# Fitting a nanobody to a Myroides sorting-domain protein

A phenylalanine at the head of a long acidic loop is the landmark of this site, and the starting nanobody meets it with CDR2, CDR3 and its framework. The target is a T9SS type A sorting domain-containing protein from Myroides sp. WP-1. Every structure here is predicted, and every verdict on binding is inferred from those models without any measurement.

Target sequence: MCLAYDLSGNYIGLKNCDAPLSSRSFAMDQFEADSDEEPTRELTLEEMKDFIKVYPNPTDGIFNVVFEEEIHGKIYKVEVFNPNGGLIRSKDLLPGESSTTFNISGYPVGIYILKFTLYTSDFININLIKK

Starting nanobody: QVQLVESGGGLVQAGGSLRLSCAASGYTSNIAAYGWFRQAPGKEREGVAAMIVVDDSTLYADSVKGRFTISRDKGKNTVYLQMDSLKPEDTATYYCAAALTVGERIKFDHWGQGTQVTVSS

Here is the predicted structure of the unmutated complex.
Amino acid sequence: MCLAYDLSGNYIGLKNCDAPLSSRSFAMDQFEADSDEEPTRELTLEEMKDFIKVYPNPTDGIFNVVFEEEIHGKIYKVEVFNPNGGLIRSKDLLPGESSTTFNISGYPVGIYILKFTLYTSDFININLIKK
Amino acid sequence: QVQLVESGGGLVQAGGSLRLSCAASGYTSNIAAYGWFRQAPGKEREGVAAMIVVDDSTLYADSVKGRFTISRDKGKNTVYLQMDSLKPEDTATYYCAAALTVGERIKFDHWGQGTQVTVSS
Repeated sequence: MCLAYDLSGNYIGLKNCDAPLSSRSFAMDQFEADSDEEPTRELTLEEMKDFIKVYPNPTDGIFNVVFEEEIHGKIYKVEVFNPNGGLIRSKDLLPGESSTTFNISGYPVGIYILKFTLYTSDFININLIKK
Repeated sequence: QVQLVESGGGLVQAGGSLRLSCAASGYTSNIAAYGWFRQAPGKEREGVAAMIVVDDSTLYADSVKGRFTISRDKGKNTVYLQMDSLKPEDTATYYCAAALTVGERIKFDHWGQGTQVTVSS
């Protein structure tokens, strides 16, 4: 059995440990019919990529990933792959996170791939130059 | 322009089963979550079940746990609600819904037309 948390990180019970999920869990009171707001804007993957900012690029090893408002709530996790395709960093994003920071200072110079997995299961890649 | 069309509603005796289907079309690659909602006459619309696309995790209202199952066919952009051990209080119009984001709350802002389910005693 594993601890279960809502989108805000509050403990809400126990769950099976067999899910490939992030540490997040959802309760029924977290989904709602919302007819009072404009529908969420539909975006192509190319449009979504424009709303992900990675800086500095090139980097000495420390870099920021910032999600502009247009893509809030669409990104599930960020992974960093080395030039050989090996996974070196992985971070599951909380729904309220609009930015995160990575440190790869101890890794060799080269072109790294940031893979952004969406809640839709699609993904976006951004190249990061480590100097 | 996500579009959702429900089918499979009807009249069934208590204890019976129905399977609702929801066909999604348009920008379906933008769908982050599917949900089933229902509304009985004179009552507020309520959530029944939801599914998060990225990991197929599911949520259910307490009143339907163990009786209803949400599932989907990834190849056809179709979401199902299997309803077993139906009770008269399950009588409602059932709506398929989609959310394009997963924030602090899952905001369902794309809706189908609804399909009627009537459970006779």

Numbering runs sequentially along each chain, with no antibody scheme applied. Substitutions are always in the nanobody, and each variant is built from and compared with the parent, the best design at that point.

## The acidic loop and neighboring contacts

The first variant is p.Ser29Asn + p.Ile52Trp + p.Asp109Asn. Ser29 grazes target Thr120 and Asp122, Ile52 rests on target Phe26, and Asp109 touches target Pro39 and hydrogen-bonds to Thr40. Predicted affinity falls, and no reliable pose emerges. Tryptophan may crowd Phe26, but its effect cannot be separated from the others.

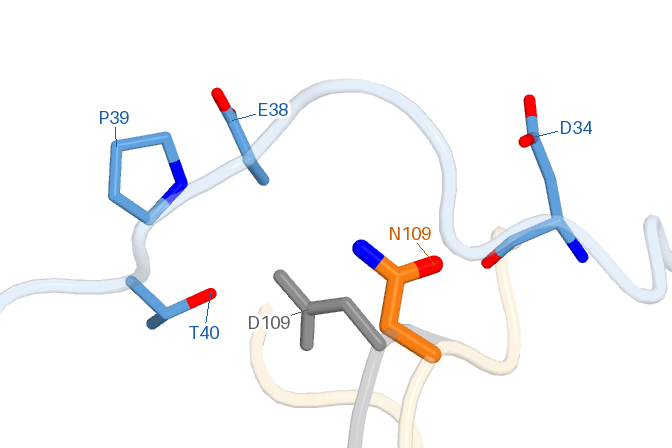
Here p.Asp109Asn sits near target Pro39 and Thr40, with the old side chain gray, the new one orange and target residues blue. In every panel, a dashed line is a polar contact in that particular model; the text counts only contacts that most of the models share.

In p.Asn30Val + p.Ile52Asp + p.Arg105Tyr, the Phe26 contact changes alongside two polar residues. Asn30 touches target Glu42 and hydrogen-bonds to the Leu43 backbone, while Arg105 contacts target Asp29 and Gln30 and forms a salt bridge with Glu32. The calculation strongly disfavors this set and cannot place it confidently. Lost polar bonds or a charge beside Phe26 could be responsible.

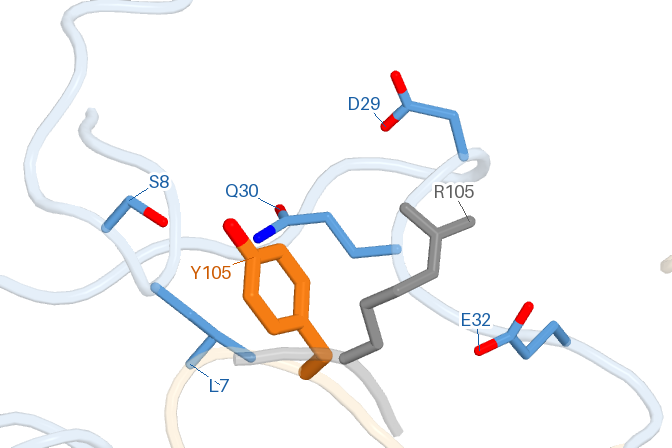
Overlaid on the parent's pose, p.Arg105Tyr appears beside target Asp29, Gln30 and Glu32.

Next, p.Leu100Asp changes a CDR3 leucine that lies against target Thr40 and hydrogen-bonds through its backbone to Lys74. This is expected to be a much weaker binder. Its pose is uncertain, but a carboxylate probably makes a poor replacement for nonpolar packing beside an acidic loop.

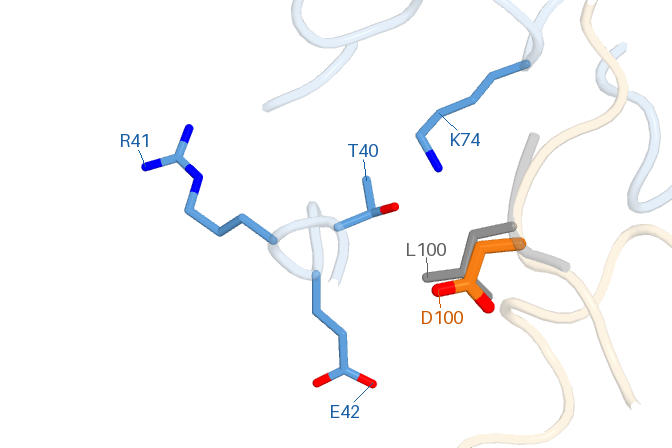
Target Thr40, Glu42 and Lys74 surround p.Leu100Asp.

The variant p.Val54Ile + p.Asp55Gly + p.Leu100Asp combines that substitution with CDR2 changes. Val54 touches target Tyr76 and Tyr119, pairing backbones with the latter, and Asp55 touches target Leu21. Predicted affinity drops sharply, with no dependable pose. Asp100 alone could account for that, so little is learned about CDR2.

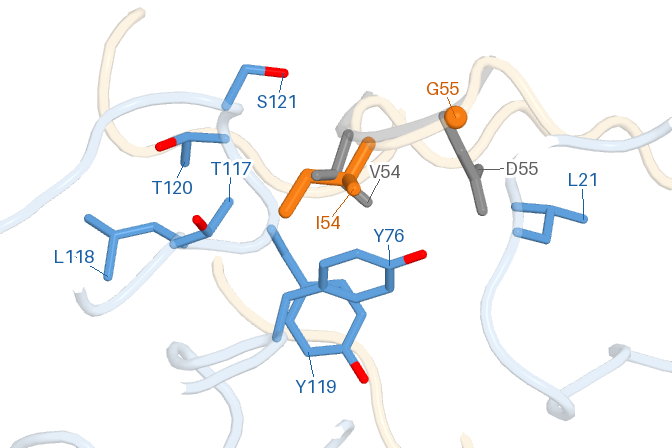
Target Leu21, Tyr76 and Tyr119 are drawn with p.Val54Ile + p.Asp55Gly, overlaid on the parent's pose.

With p.Tyr27His + p.Arg105Gln + p.Asp109Val, the residues replaced are partners of target Glu42, Glu32 and Thr40, respectively. The combination is heavily disfavored by the calculation, and its placement is unresolved. Giving up both the Arg105 salt bridge and Asp109's side-chain hydrogen bonding is a plausible cause.

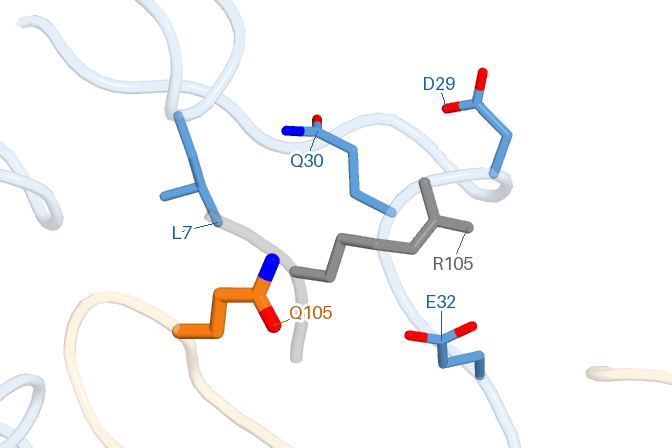
On the parent's pose, p.Arg105Gln is shown near target Asp29, Gln30 and Glu32.

## The helices and the Tyr119 turn

Still from the starting design comes p.Ser29Tyr + p.Ala50Tyr + p.Asp55Asn. Ser29 hardly reaches the target, Ala50 touches target Phe31, and Asp55 touches target Leu21. Predicted affinity rises, and this becomes the parent.

Tyr29 now lies against target Thr44, Leu45 and Met48, with a backbone hydrogen bond to Thr120. Tyr50 spans target Met28 and Phe31, although nanobody Phe37 loses its Phe31 contact, and Asn55 only brushes target Tyr76. The rings probably help by covering nonpolar helix surfaces, but neither is tested alone.

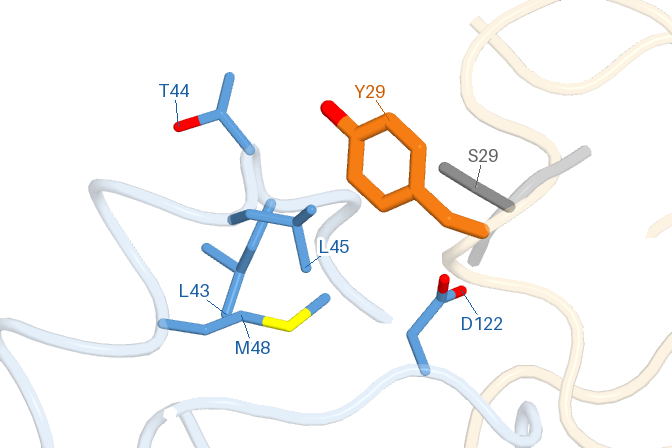
The view shows p.Ser29Tyr with target Thr44, Leu45 and Met48.

In CDR2, p.Val53Pro replaces a valine that leans on target Thr120. The calculation strongly favors it, and it is carried forward. Pro53 itself only skims target Tyr119 and Thr120. Elsewhere, nanobody Val54 reaches target Ser121, nanobody Asn30 hydrogen-bonds to target Lys74, and nanobody Tyr29 trades its Thr120 bond for contact with target Asp122. Proline restricts the backbone, so it may hold the loop in a shape that suits its neighbors.

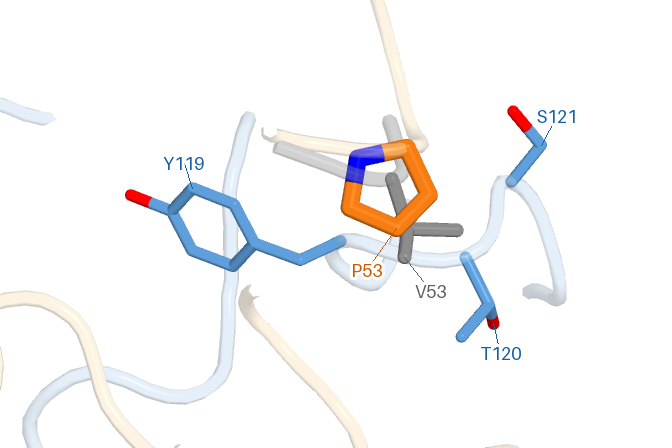
Target Tyr119, Thr120 and Ser121 are shown beside p.Val53Pro.

## CDR1 and CDR3, from target Phe31 to Lys74

The pair p.Tyr29Lys + p.Ile106Asp changes the tyrosine on the target helix and a CDR3 isoleucine that touches target Phe26 and Phe31 while pairing backbones with Gln30 and Glu32. A far weaker binder is expected, and no trustworthy pose is found. Both substitutions put charge where nonpolar surfaces meet, which is probably costly.

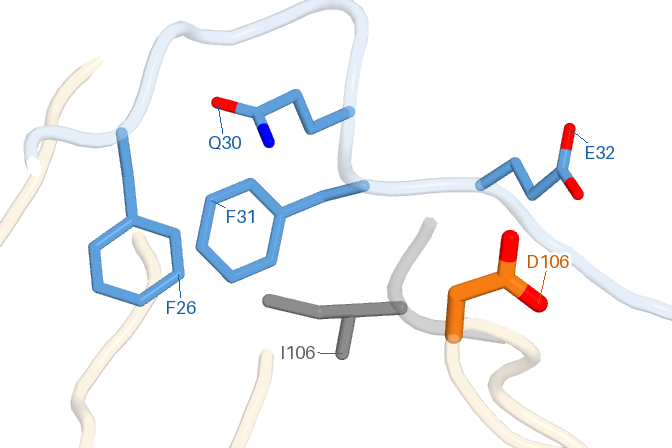
Superimposed on the parent's pose, p.Ile106Asp lies near target Phe26 and Phe31.

In p.Ala32Arg + p.Phe108Leu, the original alanine sits against target Tyr119. The phenylalanine touches target Phe31 and pairs backbones with Glu32 and Asp34. Predicted affinity falls steeply, leaving the pose in doubt. Arginine may not fit the alanine's space, though a contribution from leucine cannot be excluded.

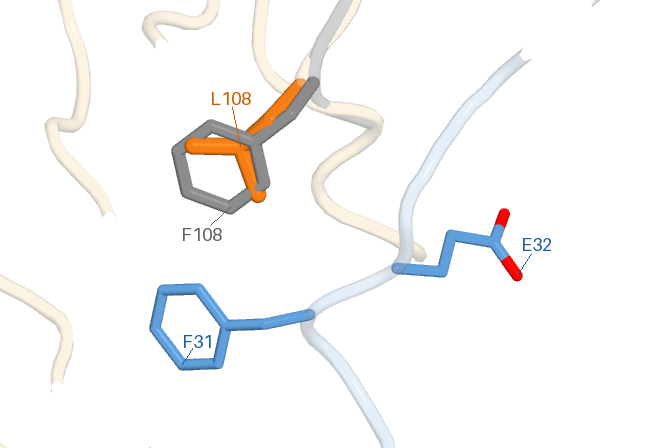
Target Phe31 and Glu32 accompany p.Phe108Leu, overlaid on the parent's pose.

With p.Leu100Arg, a positive charge replaces the leucine, which in this parent touches target Thr40 and Glu42. The calculation strongly disfavors it and yields no convincing complex. Since both charges fare badly, this position seems to need nonpolar fit despite its acidic surroundings.

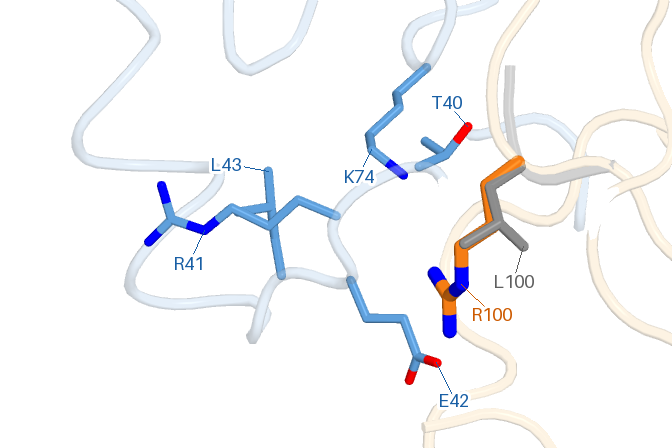
On the parent's pose, p.Leu100Arg appears among target Thr40, Glu42 and Lys74.

The variant p.Tyr29Ser + p.Thr101Val returns the helix-contacting tyrosine to serine and changes a threonine lying on target Gly73 and Lys74. It is expected to bind much more weakly. Val101 keeps those contacts, whereas Ser29 retains only target Leu45. That points toward the missing ring, although the threonine hydroxyl may matter too.

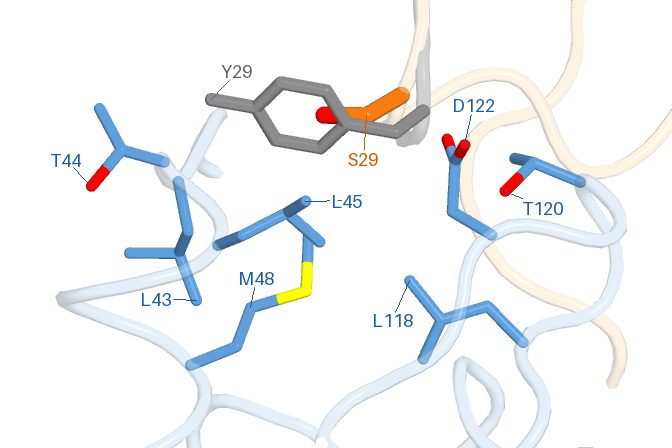
Target Thr44, Leu45, Met48 and Asp122 frame p.Tyr29Ser.

Within CDR1, p.Tyr27Trp + p.Tyr29His + p.Asn30Tyr alters a cluster of contacts. Tyr27 now touches target Thr44, Tyr29 covers the adjoining helix, and Asn30 hydrogen-bonds to target Leu43 and Lys74. Predicted affinity falls a long way. With no reliable pose, crowding by the larger rings and loss of the asparagine's bonds remain guesses.

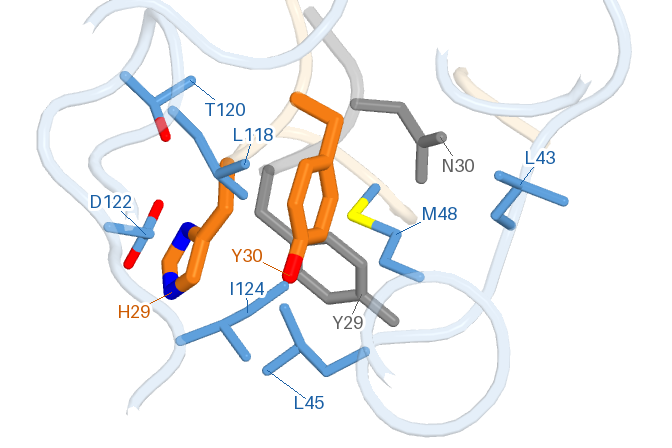
Overlaid on the parent's pose, p.Tyr29His + p.Asn30Tyr is shown with target Leu43, Leu45 and Met48.

On its own, p.Thr101Gly removes the side chain resting on target Gly73 and Lys74. This is strongly disfavored by the calculation. Gly101 makes no consistent contact, and nanobody Glu104 loses its backbone bond to target Gln30. Lost packing and a more flexible CDR3 are likely explanations.

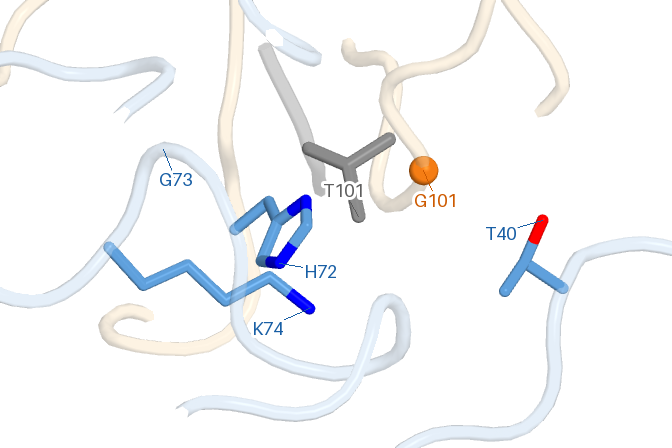
The close-up places p.Thr101Gly beside target Gly73 and Lys74.

Further along CDR3 is p.Gly103Met + p.Phe108Ile. Gly103 scarcely meets target Pro95, while Phe108 touches target Phe31 and bonds to the loop backbone. The result is expected to be a stronger binder and becomes the parent.

Met103 reaches target His72 and Gly96. Ile108 keeps backbone pairing with target Glu32 and rests on target Ala33. The nanobody's own Ala33 picks up target Phe31, and its Asn55 hydrogen-bonds to target Tyr76. Added methionine packing may explain the gain, but neither substitution is isolated.

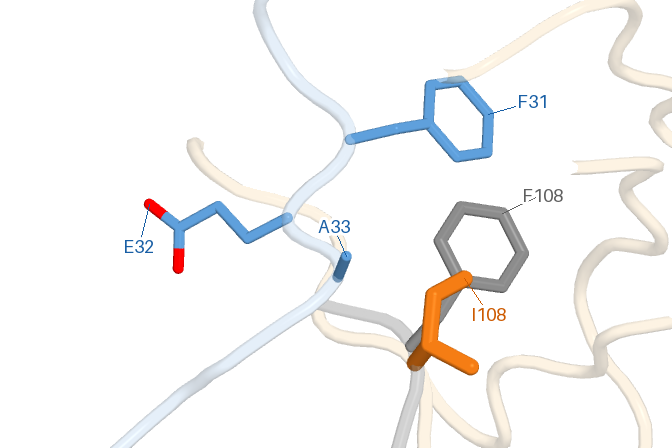
Target Phe31, Glu32 and Ala33 are drawn around p.Phe108Ile.

## Around target Lys74 and Tyr76

The substitution p.Leu100Ile moves a branch in the side chain touching target Thr40 and Glu42. Predicted affinity falls. Ile100 keeps the same partners and the backbone bond to target Lys74, so its own contacts do not explain the result. Small shifts may spread, since the bond from nanobody Asn55 to target Tyr76 disappears, among other changes.

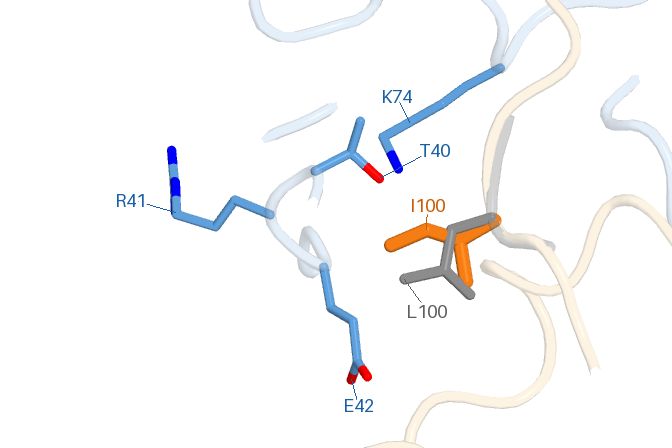
Here p.Leu100Ile is seen with target Thr40, Glu42 and Lys74.

In p.Tyr27Leu + p.Leu100Phe, the same leucine changes together with the tyrosine on target Thr44. The calculation heavily disfavors the pair, and the nanobody shifts position. Leu27 has no stable partner, and Phe100 merely grazes target Lys74. The ring may be too bulky, though losing Tyr27 could also contribute.

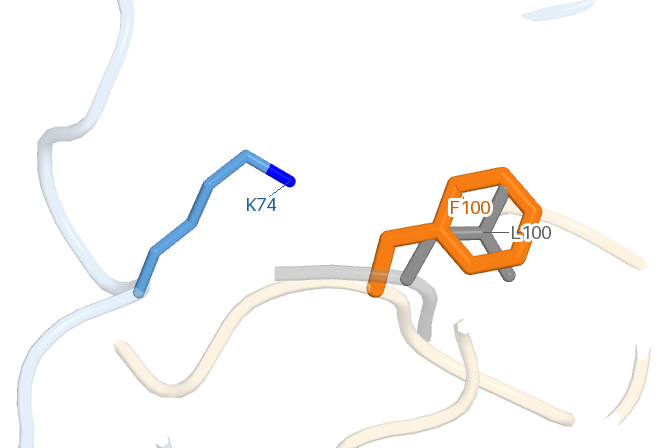
Target Lys74 is shown with p.Leu100Phe, the parent overlaid on the variant's pose.

The variant p.Asn30Ser + p.Val54Ile + p.Val102Phe involves every CDR. Asn30 bonds to target Leu43 and Lys74, and Val54 touches target Tyr76, Tyr119 and Ser121. Val102 nestles among target Phe26, Pro95 and Tyr119, pairing backbones with Gly73 and Gly96. A much weaker binder is predicted.

Ser30 has just a backbone bond to target Lys74, Ile54 touches more of the target but loses backbone pairing with Tyr119, and Phe102 only brushes target His72. Overfilling the Val102 site is a reasonable but unproven explanation.

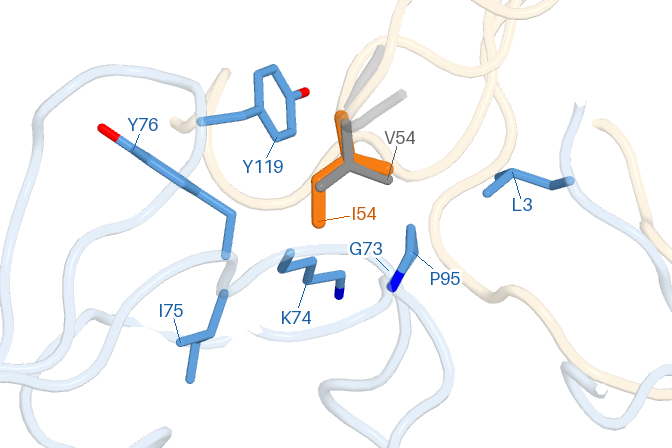
With the parent overlaid on the variant's pose, p.Val54Ile appears near target Lys74, Tyr76, Pro95 and Tyr119.

## The interface as a whole

The best design is p.Ser29Tyr + p.Ala50Tyr + p.Val53Pro + p.Asp55Asn + p.Gly103Met + p.Phe108Ile. The calculation strongly favors it over the start and models its interface confidently.

Final nanobody: QVQLVESGGGLVQAGGSLRLSCAASGYTYNIAAYGWFRQAPGKEREGVAYMIPVNDSTLYADSVKGRFTISRDKGKNTVYLQMDSLKPEDTATYYCAAALTVMERIKIDHWGQGTQVTVSS

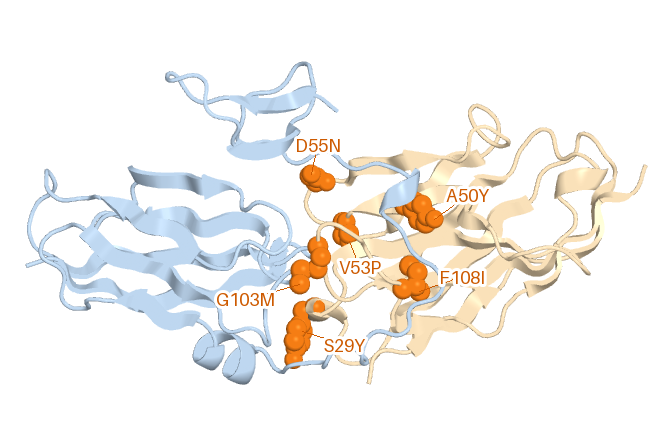
The final complex shows the target in pale blue and the nanobody in pale orange, with side chains that differ from the start as orange spheres.

The predictions favor a CDR3 that pairs backbones with target Gln30, Glu32, Gly73 and Gly96 while supplying closely fitting side chains. Single substitutions give the clearest lessons: leucine at nanobody position 100 is preferred to either charge and even to isoleucine, threonine at 101 to glycine, and proline at 53 in CDR2 to valine.

Combined substitutions support the rest less directly. The models favor tyrosines at 29 and 50 against the target's helices, a small residue at 32, and aliphatic side chains at 52, 54, 102 and 106 around target Phe26, Phe31 and Tyr119. They also favor Met103 together with Ile108, and keeping the polar links made by nanobody Asn30, Arg105 and Asp109.

They argue against putting charge on nonpolar contacts, forcing large rings into snug positions and stripping the side chain from position 101. Acidic as this target is, none of the variants that add lysine or arginine raises predicted affinity.